Interviewer: How does a small protein grip a surface that mixes charged side chains, greasy patches and exposed backbone? That is the problem for this 81-residue minibinder against a double zinc ribbon protein from Lysinibacillus.

The target sequence is: MIEMKDISTMELKDLKNGLRLAKDKRMELIVKLGELVHLQLLNQKLNHDELSEISLGIASQDRLIYRYGKQITNINAASQQCSKCMQQLGENAKFCGNCGTLNPTYIDPNTVYKSCQSCSEEIHESALFCPCCGMKQGAL

The starting binder is: NSLYRLYRFYRYKRMLEEVQRERGSGLIYILYVKDGNRVRVYERDSLDDILDILRDVIMKGDYPFDIYIRDGNEKIVLYRQ

Predicted starting complex, target first:
């Protein structure tokens, strides 16, 4: 039983705080349930037509979020300023051309990618979890 | 959007908890977070400590772009954007 039998004796301040905490906890559990169910549907550990339809919608939005985020990152990297001298960095420069400071967001052009085994998005070869759908890649 | 931030936190939490469950204790957890023009690096040897940092970062509207663990000499990339 999750009800508190002493509620009738609680002061108003404690009742309001308890109500807020319960609402927050309920929302946290709904989010966790949604992610767990979604991952099980993607992994085919759960089969349910209506839930699968919702899960496909989630997957479509995850791909949009991932692709938009990558493009925003690319645009911002092209306009980055050196953290030391504030000179604008060259596109994907490894070092600042003015002061020689290392560019911490440099992307190695030899980076190797793979397809996520669940959502097929291109992800970093070494990633254990897909940054798009959250699916684990292979055994840990 | 606070609901989406909560969702992202639980996604990262699940990843980190799964790795700790499989590899046990003694791991070092590392987050790379972009803060405007800067990269902030957080390194902790406690899952609870790194999760506290992660929650704070995400609730402020930032997100890690790389997450690693170090298991002895082995570096394991959990997440890389």
């Amino acid at each position: 039983m999750i009800e508190m039998k002493d509620i009738s004796t609680m002061e108003l301040k404690d009742l309001k705080n308890g109500l807020r905490l319960a609402k927050d906890k309920r929302m946290e559990l709904i989010v966790k349930l949604g992610e767990l169910v979604h991952l099980q549907l993607l992994n085919q550990k759960l089969n349910h037509d209506e839930l699968s339809e919702i899960s496909l919608g989630i997957a479509s939005q995850d791909r949009l979020i991932y692709r938009y985020g990558k493009q925003i990152t690319n645009i911002n990297a092209a306009s980055q300023q050196c953290s030391k001298c504030m000179q604008q960095l060259g596109e994907n420069a490894k070092f600042c051309g003015n002061c020689g400071t290392l560019n911490p967001t440099y992307i190695d052009p030899n980076t190797v990618y793979k397809s996520c085994q669940s959502c097929s998005e291109e992800i970093h070869e070494s990633a254990l979890f897909c940054p798009c759908c959250g699916m684990k890649q292979g055994a840990l | 959007n606070s609901l989406y931030r909560l969702y992202r936190f639980y996604r990262y939490k699940r990843m980190l908890e799964e790795v700790q469950r499989e590899r046990g204790s003694g791991l070092i957890y590392i987050l790379y977070v972009k803060d405007g023009n800067r990269v902030r690096v957080y390194e902790r040897d406690s899952l609870d400590d790194i999760l506290d940092i992660l929650r704070d970062v995400i609730m402020k509207g930032d997100y890690p772009f790389d997450i690693y663990i170090r298991d002895g000499n082995e570096k394991i990339v959990l997440y890389r954007q």

Designer: It must make up for the water it displaces from polar groups while fitting the nonpolar ones. Every structure and binding change here is a computer prediction, not an observation. Each design mutates the incumbent, the best binder so far.

Interviewer: Binder Arg80, in the tail, rests on target His124. Is p.Arg80Pro bad news for binding?

Designer: Neither good nor bad, by prediction, so the incumbent stays. Proline touches target His124 and Ala127, but binder Val77 loses its backbone hydrogen bond to target Leu128, perhaps cancelling any gain.

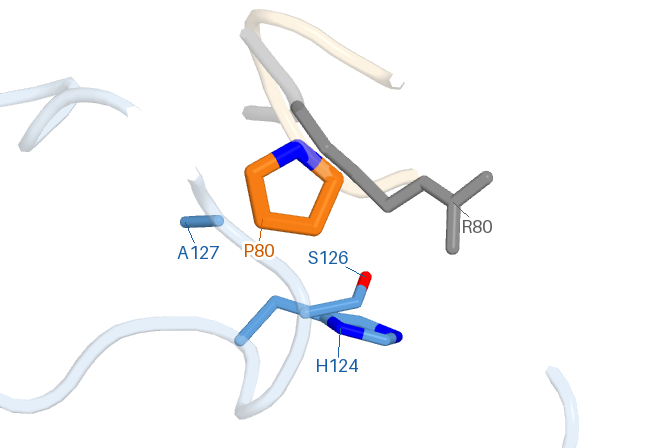
The p.Arg80Pro site, with the old side chain gray, the new one orange, and target His124, Ser126 and Ala127 blue. The close-ups each come from a single predicted structure, whose polar contacts are dashed; some don't hold up in repeat predictions, and the text doesn't count them.

Interviewer: Binder Leu3 touches target Met27, while Leu78, on the binder's fourth strand, meets target Phe129 through both backbone and side chain. What do you expect from p.Leu3Phe/p.Leu78Thr?

Designer: Binding likely comparable to the incumbent's, so neither is kept. Phenylalanine adds target Val31; the more polar threonine holds the backbone bond but gives up the packing. The effects may offset.

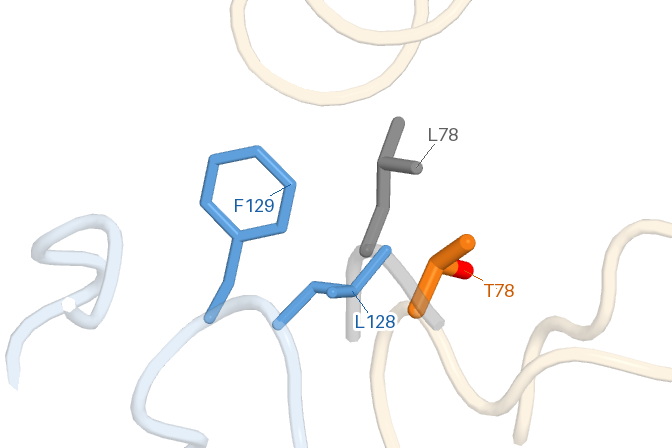
The p.Leu78Thr mutation beside target Leu128 and Phe129.

Interviewer: Met15, in the binder's first helix, lies against target Phe129 and Gly134, sharing that ring with binder Leu78. Does p.Met15Arg/p.Leu78Lys make a weaker binder?

Designer: Yes, far weaker in the prediction, and it is dropped. No reliable bound arrangement emerges. Two positive charges may be costly to bury at this nonpolar patch, though the pair doesn't reveal each one's share.

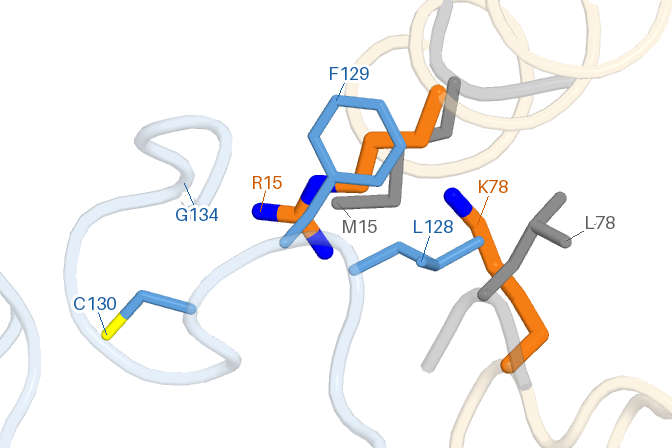
The p.Met15Arg/p.Leu78Lys mutations with target Leu128, Phe129, Cys130 and Gly134.

Interviewer: Arg14, on the same helix, forms a salt bridge with target Glu35, touches Leu39 and hydrogen-bonds to the Gly134 backbone. Your verdict on p.Arg14Ile?

Designer: Neutral; modelled binding is flat, and arginine stays. The binder shifts, and isoleucine lies against target Glu35, Leu36 and Leu39. Nonpolar contact plausibly substitutes for the polar bonds.

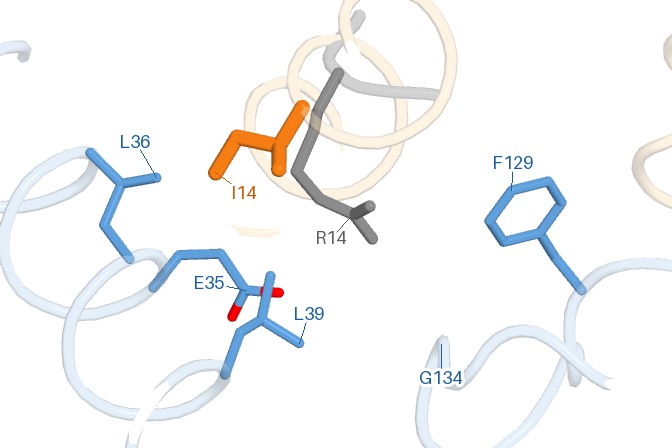
The p.Arg14Ile mutation near target Glu35, Leu36, Leu39 and Gly134.

Interviewer: Back to binder Leu78, against target Phe129. Summarise the consequence of p.Leu78Val.

Designer: Enhanced predicted binding, making this the incumbent. Valine retains both the backbone bond and the packing, so contacts don't explain the gain. Its branched beta carbon favors strand geometry, which may steady the pairing.

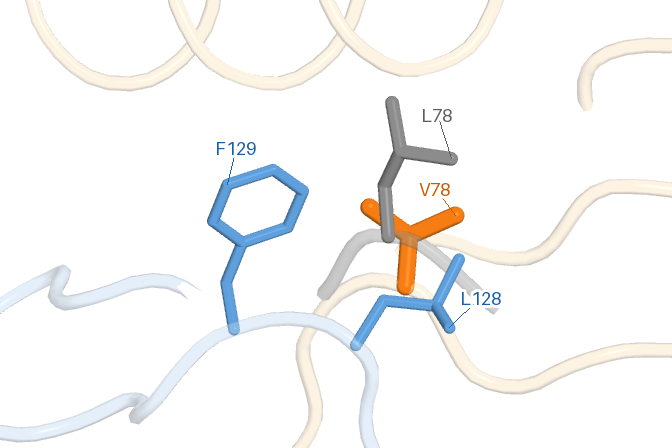
The p.Leu78Val mutation beside target Leu128 and Phe129.

Interviewer: Binder Arg14 still pairs with target Glu35, while binder Arg80 now only brushes the surface around target His124. How does p.Arg14Phe/p.Arg80Ser change affinity?

Designer: It is predicted to lower it, so both arginines remain. Phenylalanine meets target Lys32, Glu35 and Leu36, and serine grazes Pro131. Since isoleucine gives up the same salt bridge harmlessly, I suspect the ring's shape or the serine.

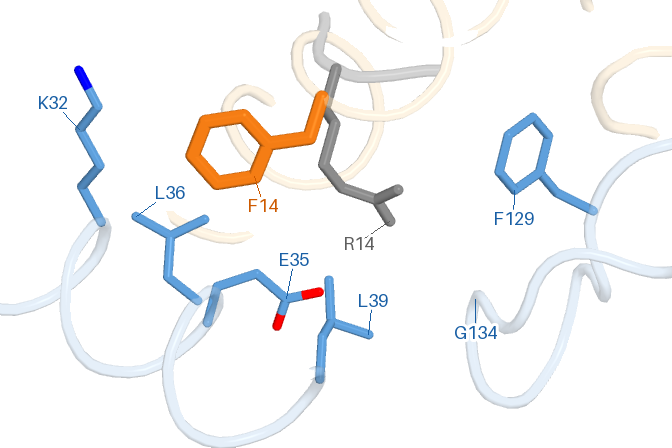
The p.Arg14Phe mutation among target Lys32, Glu35, Leu36 and Leu39.

Interviewer: With binder Val78 sitting on target Phe129, is p.Val78Ala bad news?

Designer: Yes, computed binding falls, and valine stays. Alanine preserves the backbone bond but loses contact with the ring. A lone methyl is probably too short, and alanine also favors strands less than valine or threonine does.

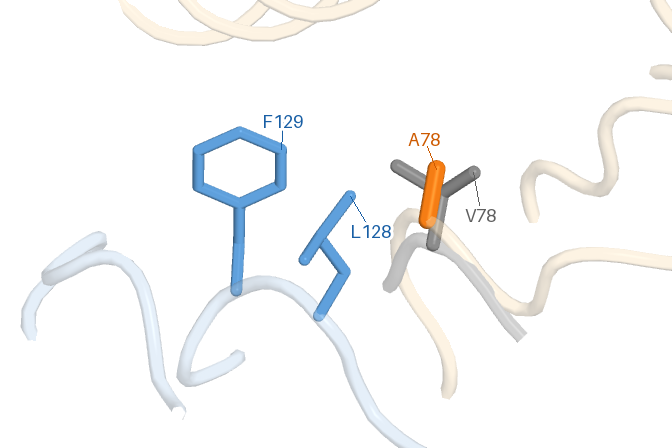
The p.Val78Ala mutation beside target Leu128 and Phe129.

Interviewer: On the helix, binder Leu6 touches target Glu28. Binder Arg11 bridges to target Glu35 and Asp62 and bonds to the backbone of Cys132 and Cys133. What is expected of p.Leu6Pro/p.Arg11Glu?

Designer: Likely comparable binding, with no change of incumbent. Proline makes little contact, and glutamate has only a backbone hydrogen bond to target Glu35. That is surprising for a helix breaker plus a charge reversal; rearranged contacts from binder Tyr4, Tyr7 and Arg8 may compensate.

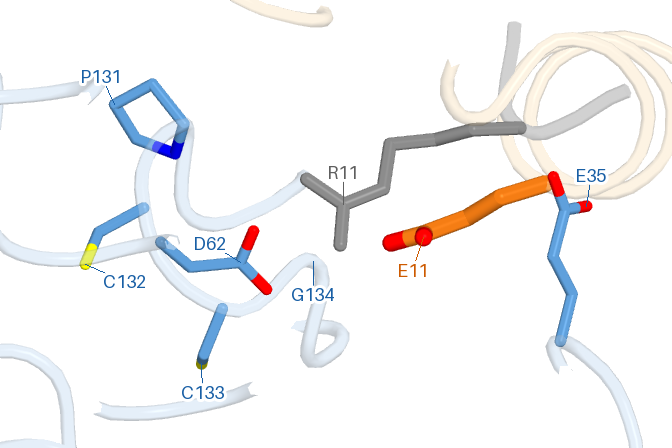
The p.Arg11Glu mutation with target Glu35, Asp62, Cys132 and Cys133.

Interviewer: Binder Val41, on the second strand, touches target Pro104. Binder Val77, on the fourth, touches target Ala127 and pairs with the Leu128 backbone. Does p.Val41Phe/p.Val77Tyr weaken binding?

Designer: No, predicted binding is about unchanged, and both valines stay. Neither ring finds steady packing on the target, though the backbone bond survives. Added bulk apparently buys nothing here.

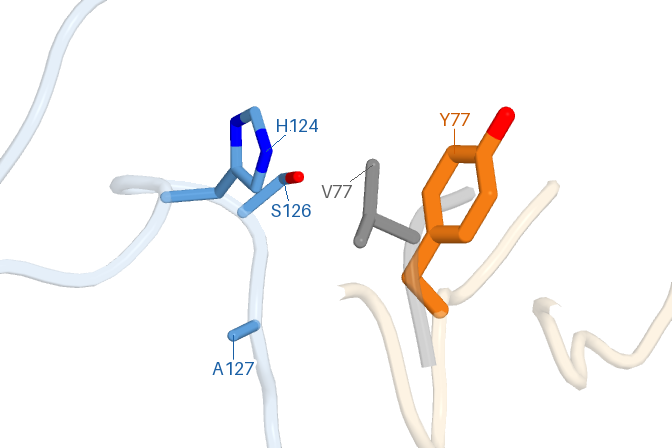
The p.Val77Tyr mutation near target His124, Ser126 and Ala127.

Interviewer: Binder Met15 still covers target Phe129 and Gly134. What verdict does p.Met15Arg get alone?

Designer: Neutral; computed binding holds level, so methionine remains. Arginine still lies against Phe129, perhaps using its hydrocarbon stem. The earlier collapse therefore probably reflects lysine at binder position 78, or the two charges together.

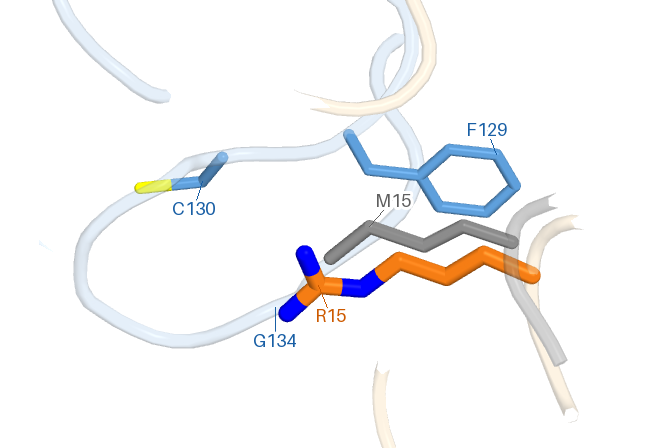
The p.Met15Arg mutation with target Phe129, Cys130 and Gly134.

Interviewer: Asn37, in a binder loop, bonds to the backbones of target Ser79 and Gln81 and leans on the latter. Sum up p.Asn37Ser.

Designer: Essentially unaltered binding in the model, and it isn't adopted. Serine keeps only the backbone bond with target Gln81, suggesting that asparagine's other contacts add little.

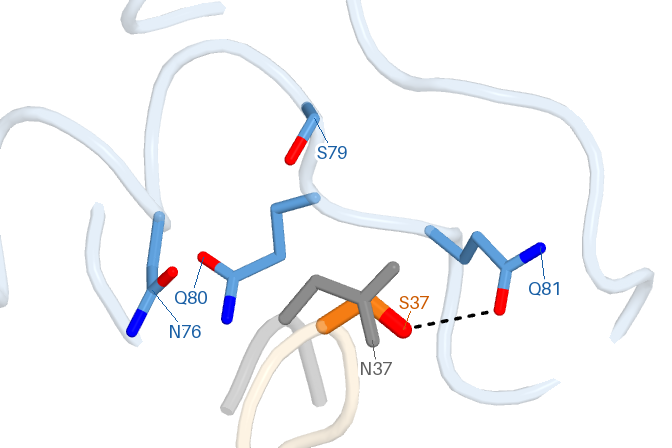
The p.Asn37Ser mutation near target Asn76, Ser79, Gln80 and Gln81.

Interviewer: Binder Leu6 touches target Glu28, and Arg38, on the binder's second strand, touches target Met86. How does p.Leu6Lys/p.Arg38Tyr change affinity?

Designer: The prediction leaves it about the same, so the incumbent stands. Lysine gains a salt bridge with Glu28, while tyrosine keeps Met86 and adds packing and a hydrogen bond at target Ser83. The new polar bonds may merely repay the cost of shedding water.

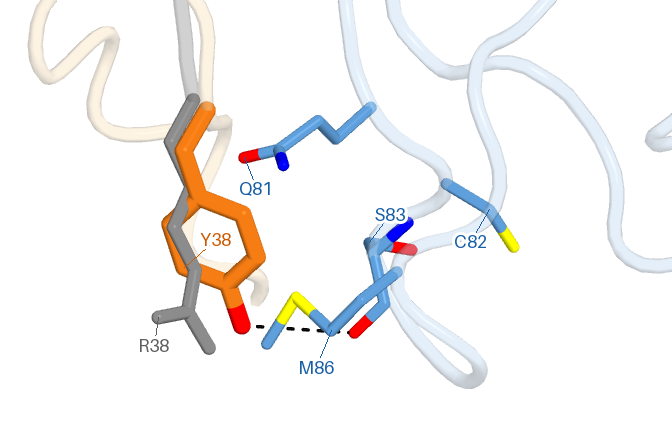
The p.Arg38Tyr mutation with target Gln81, Cys82, Ser83 and Met86.

Interviewer: Near the binder's end, Tyr79 lies on target Pro131 and bonds to its backbone, and the binder's own Gln81 touches target Tyr66. Is p.Tyr79Glu/p.Gln81Asp bad news?

Designer: Yes, predicted binding is far worse, and the pair is discarded. Glutamate only skims Pro131, aspartate hardly reaches target Thr73, and several contacts elsewhere disappear. Carboxylates are probably ill suited to these nonpolar partners, though neither mutation can be singled out.

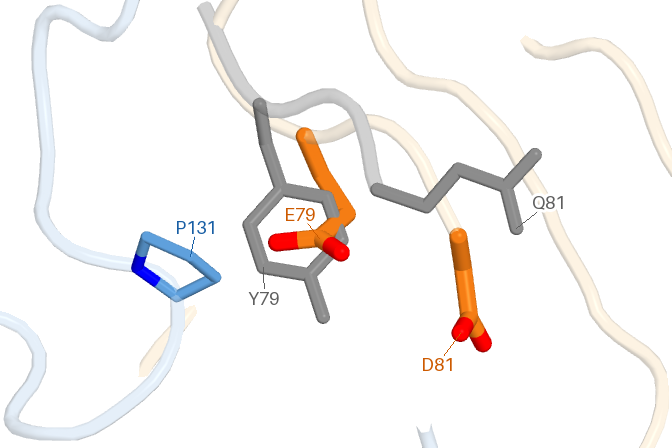
The p.Tyr79Glu/p.Gln81Asp mutations near target Pro131, with the old binder laid onto the new pose.

Interviewer: Val19, on the binder's helix, also touches target Phe129. What outcome do you expect for p.Val19Leu?

Designer: Likely impaired binding, so valine stays. Leucine reaches target Leu128 as well as Phe129, but binder Glu18 leaves that ring and binder Arg14 loses its salt bridge. The longer side chain may nudge the helix out of place.

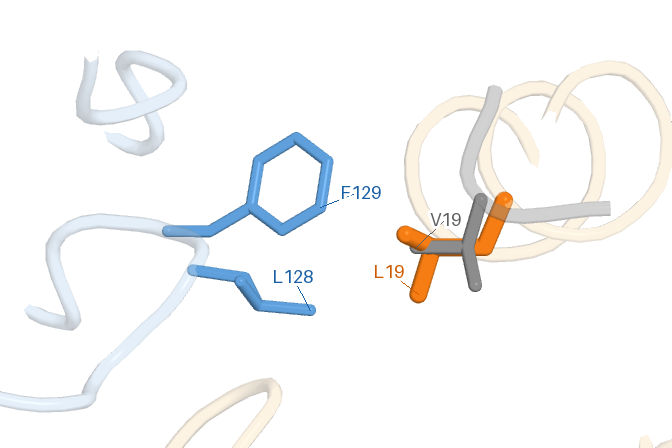
The p.Val19Leu mutation beside target Leu128 and Phe129.

Interviewer: Binder Val77 meets target Ala127 and the Leu128 backbone, and binder Gln81 meets target Tyr66. Does p.Val77Pro/p.Gln81Ile make a weaker binder?

Designer: No, a stronger one by prediction, and it becomes the incumbent. Proline keeps valine's contacts and adds target Ser126, while isoleucine spreads across target Tyr66, Gly69 and Lys70. A stiffer backbone, broader nonpolar contact or both could be responsible.

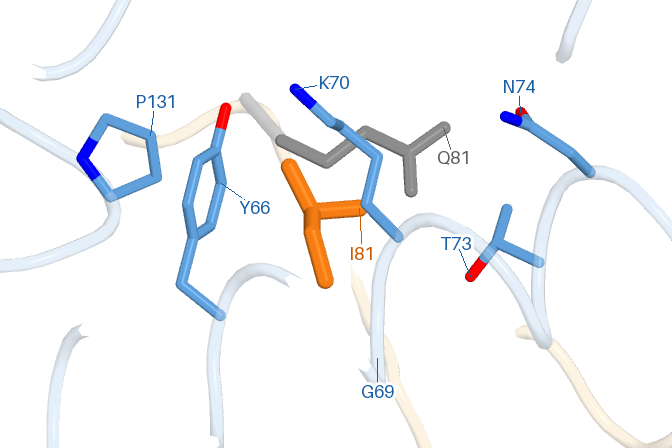
The p.Gln81Ile mutation among target Tyr66, Gly69, Lys70 and Thr73.

Interviewer: Binder Leu6 now touches target Val31, while Ile67, on the binder's third strand, has no lasting target contact. Your verdict on p.Leu6Ala/p.Ile67Leu?

Designer: Neutral; expected binding is flat, and neither carries forward. Alanine scarcely reaches Val31, and Leu67 stays uninvolved. As in the other designs that alter it, binder position 6 seems permissive.

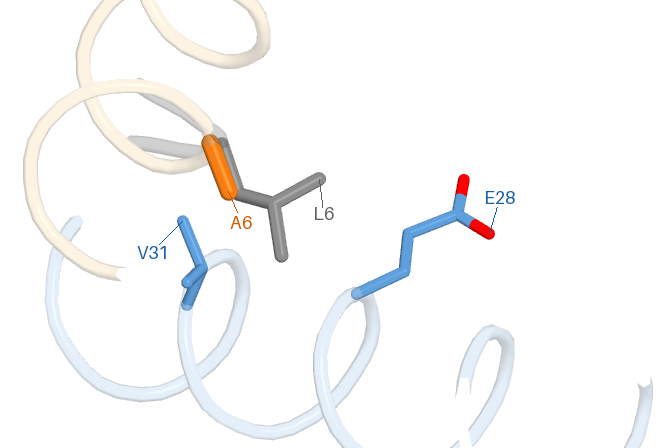
The p.Leu6Ala mutation near target Glu28 and Val31.

Interviewer: Val39, on the binder's second strand, sits against target Pro104. What does p.Val39Trp do to affinity?

Designer: It lowers it sharply in the prediction, so valine remains. Tryptophan touches target Pro104 and Thr105, but binder Lys34 loses target Thr73 and binder Asn37 loses target Ser79. The large ring probably wedges this part of the sheet away.

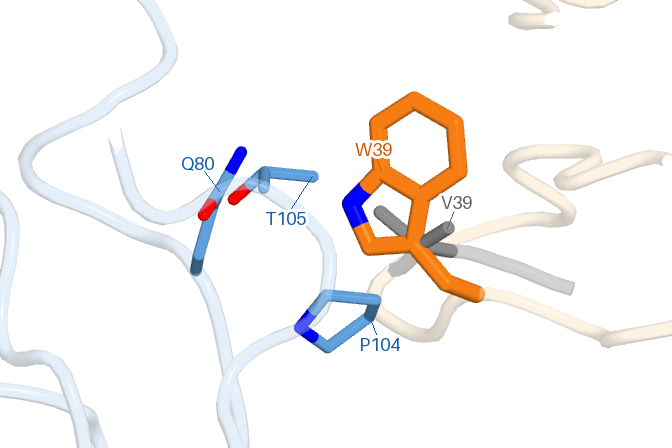
The p.Val39Trp mutation with target Gln80, Pro104 and Thr105.

Interviewer: Binder Tyr7, in the helix, touches target Val31, and binder Tyr79 rests on target Pro131. Summarise p.Tyr7Met/p.Tyr79Val.

Designer: Enhanced computed binding, and both are kept. Methionine holds Val31, valine packs against target Phe129, and binder Val78 gains a backbone bond with target Leu128, although binder Arg14 loses its polar bonds. Better strand pairing is a plausible cause, but neither mutation is isolated.

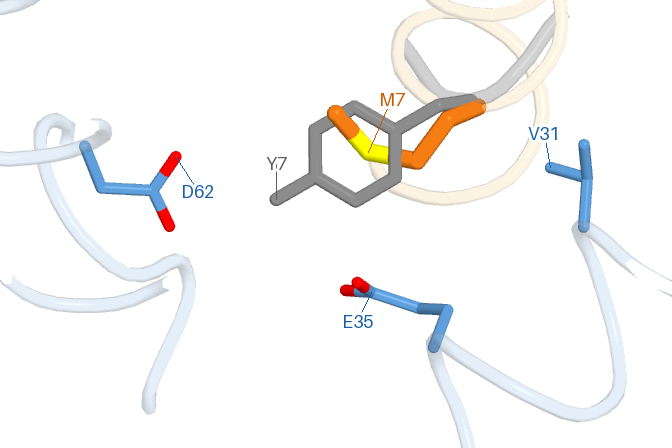
The p.Tyr7Met mutation near target Val31, Glu35 and Asp62.

Interviewer: Which design is best overall?

Designer: That one, carrying p.Tyr7Met/p.Val77Pro/p.Leu78Val/p.Tyr79Val/p.Gln81Ile. It is predicted to bind far better than the start, with a confidently modelled interface.

Its sequence is: NSLYRLMRFYRYKRMLEEVQRERGSGLIYILYVKDGNRVRVYERDSLDDILDILRDVIMKGDYPFDIYIRDGNEKIPVVRI

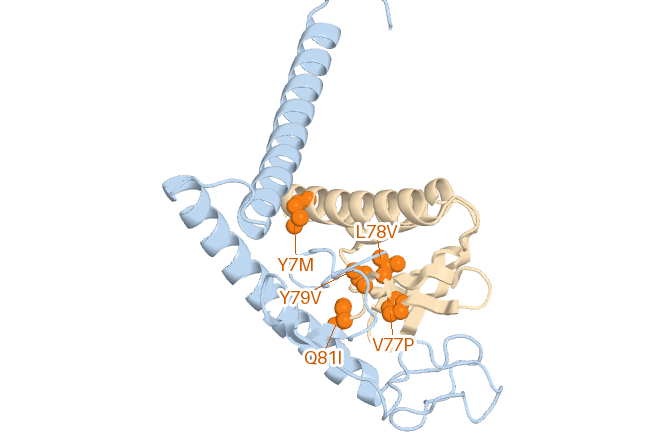
The whole final complex, with the target pale blue, the binder pale orange and side chains that differ from the start as orange spheres.

Interviewer: So what does this target want from a binder?

Designer: The predictions favor a strand that pairs with the backbone of target Leu128 and Phe129, with compact nonpolar side chains around that ring. On the binder, that means valine at 78, ahead of leucine or alanine, and valine rather than leucine at 19 on the helix. Pro77 with Ile81, and Met7 with Val79, are favored as pairs. Binder Val39 supplies a suitably small contact with target Pro104.

The helix's salt bridges look more negotiable, and binder positions 6, 15, 37 and 38 accept the substitutions tried. The predictions argue against tryptophan at binder position 39, acids together at 79 and 81, positive charges together at 15 and 78, and Phe14 combined with Ser80. Above all, they discourage buying one extra contact with a larger side chain that costs its neighbors theirs.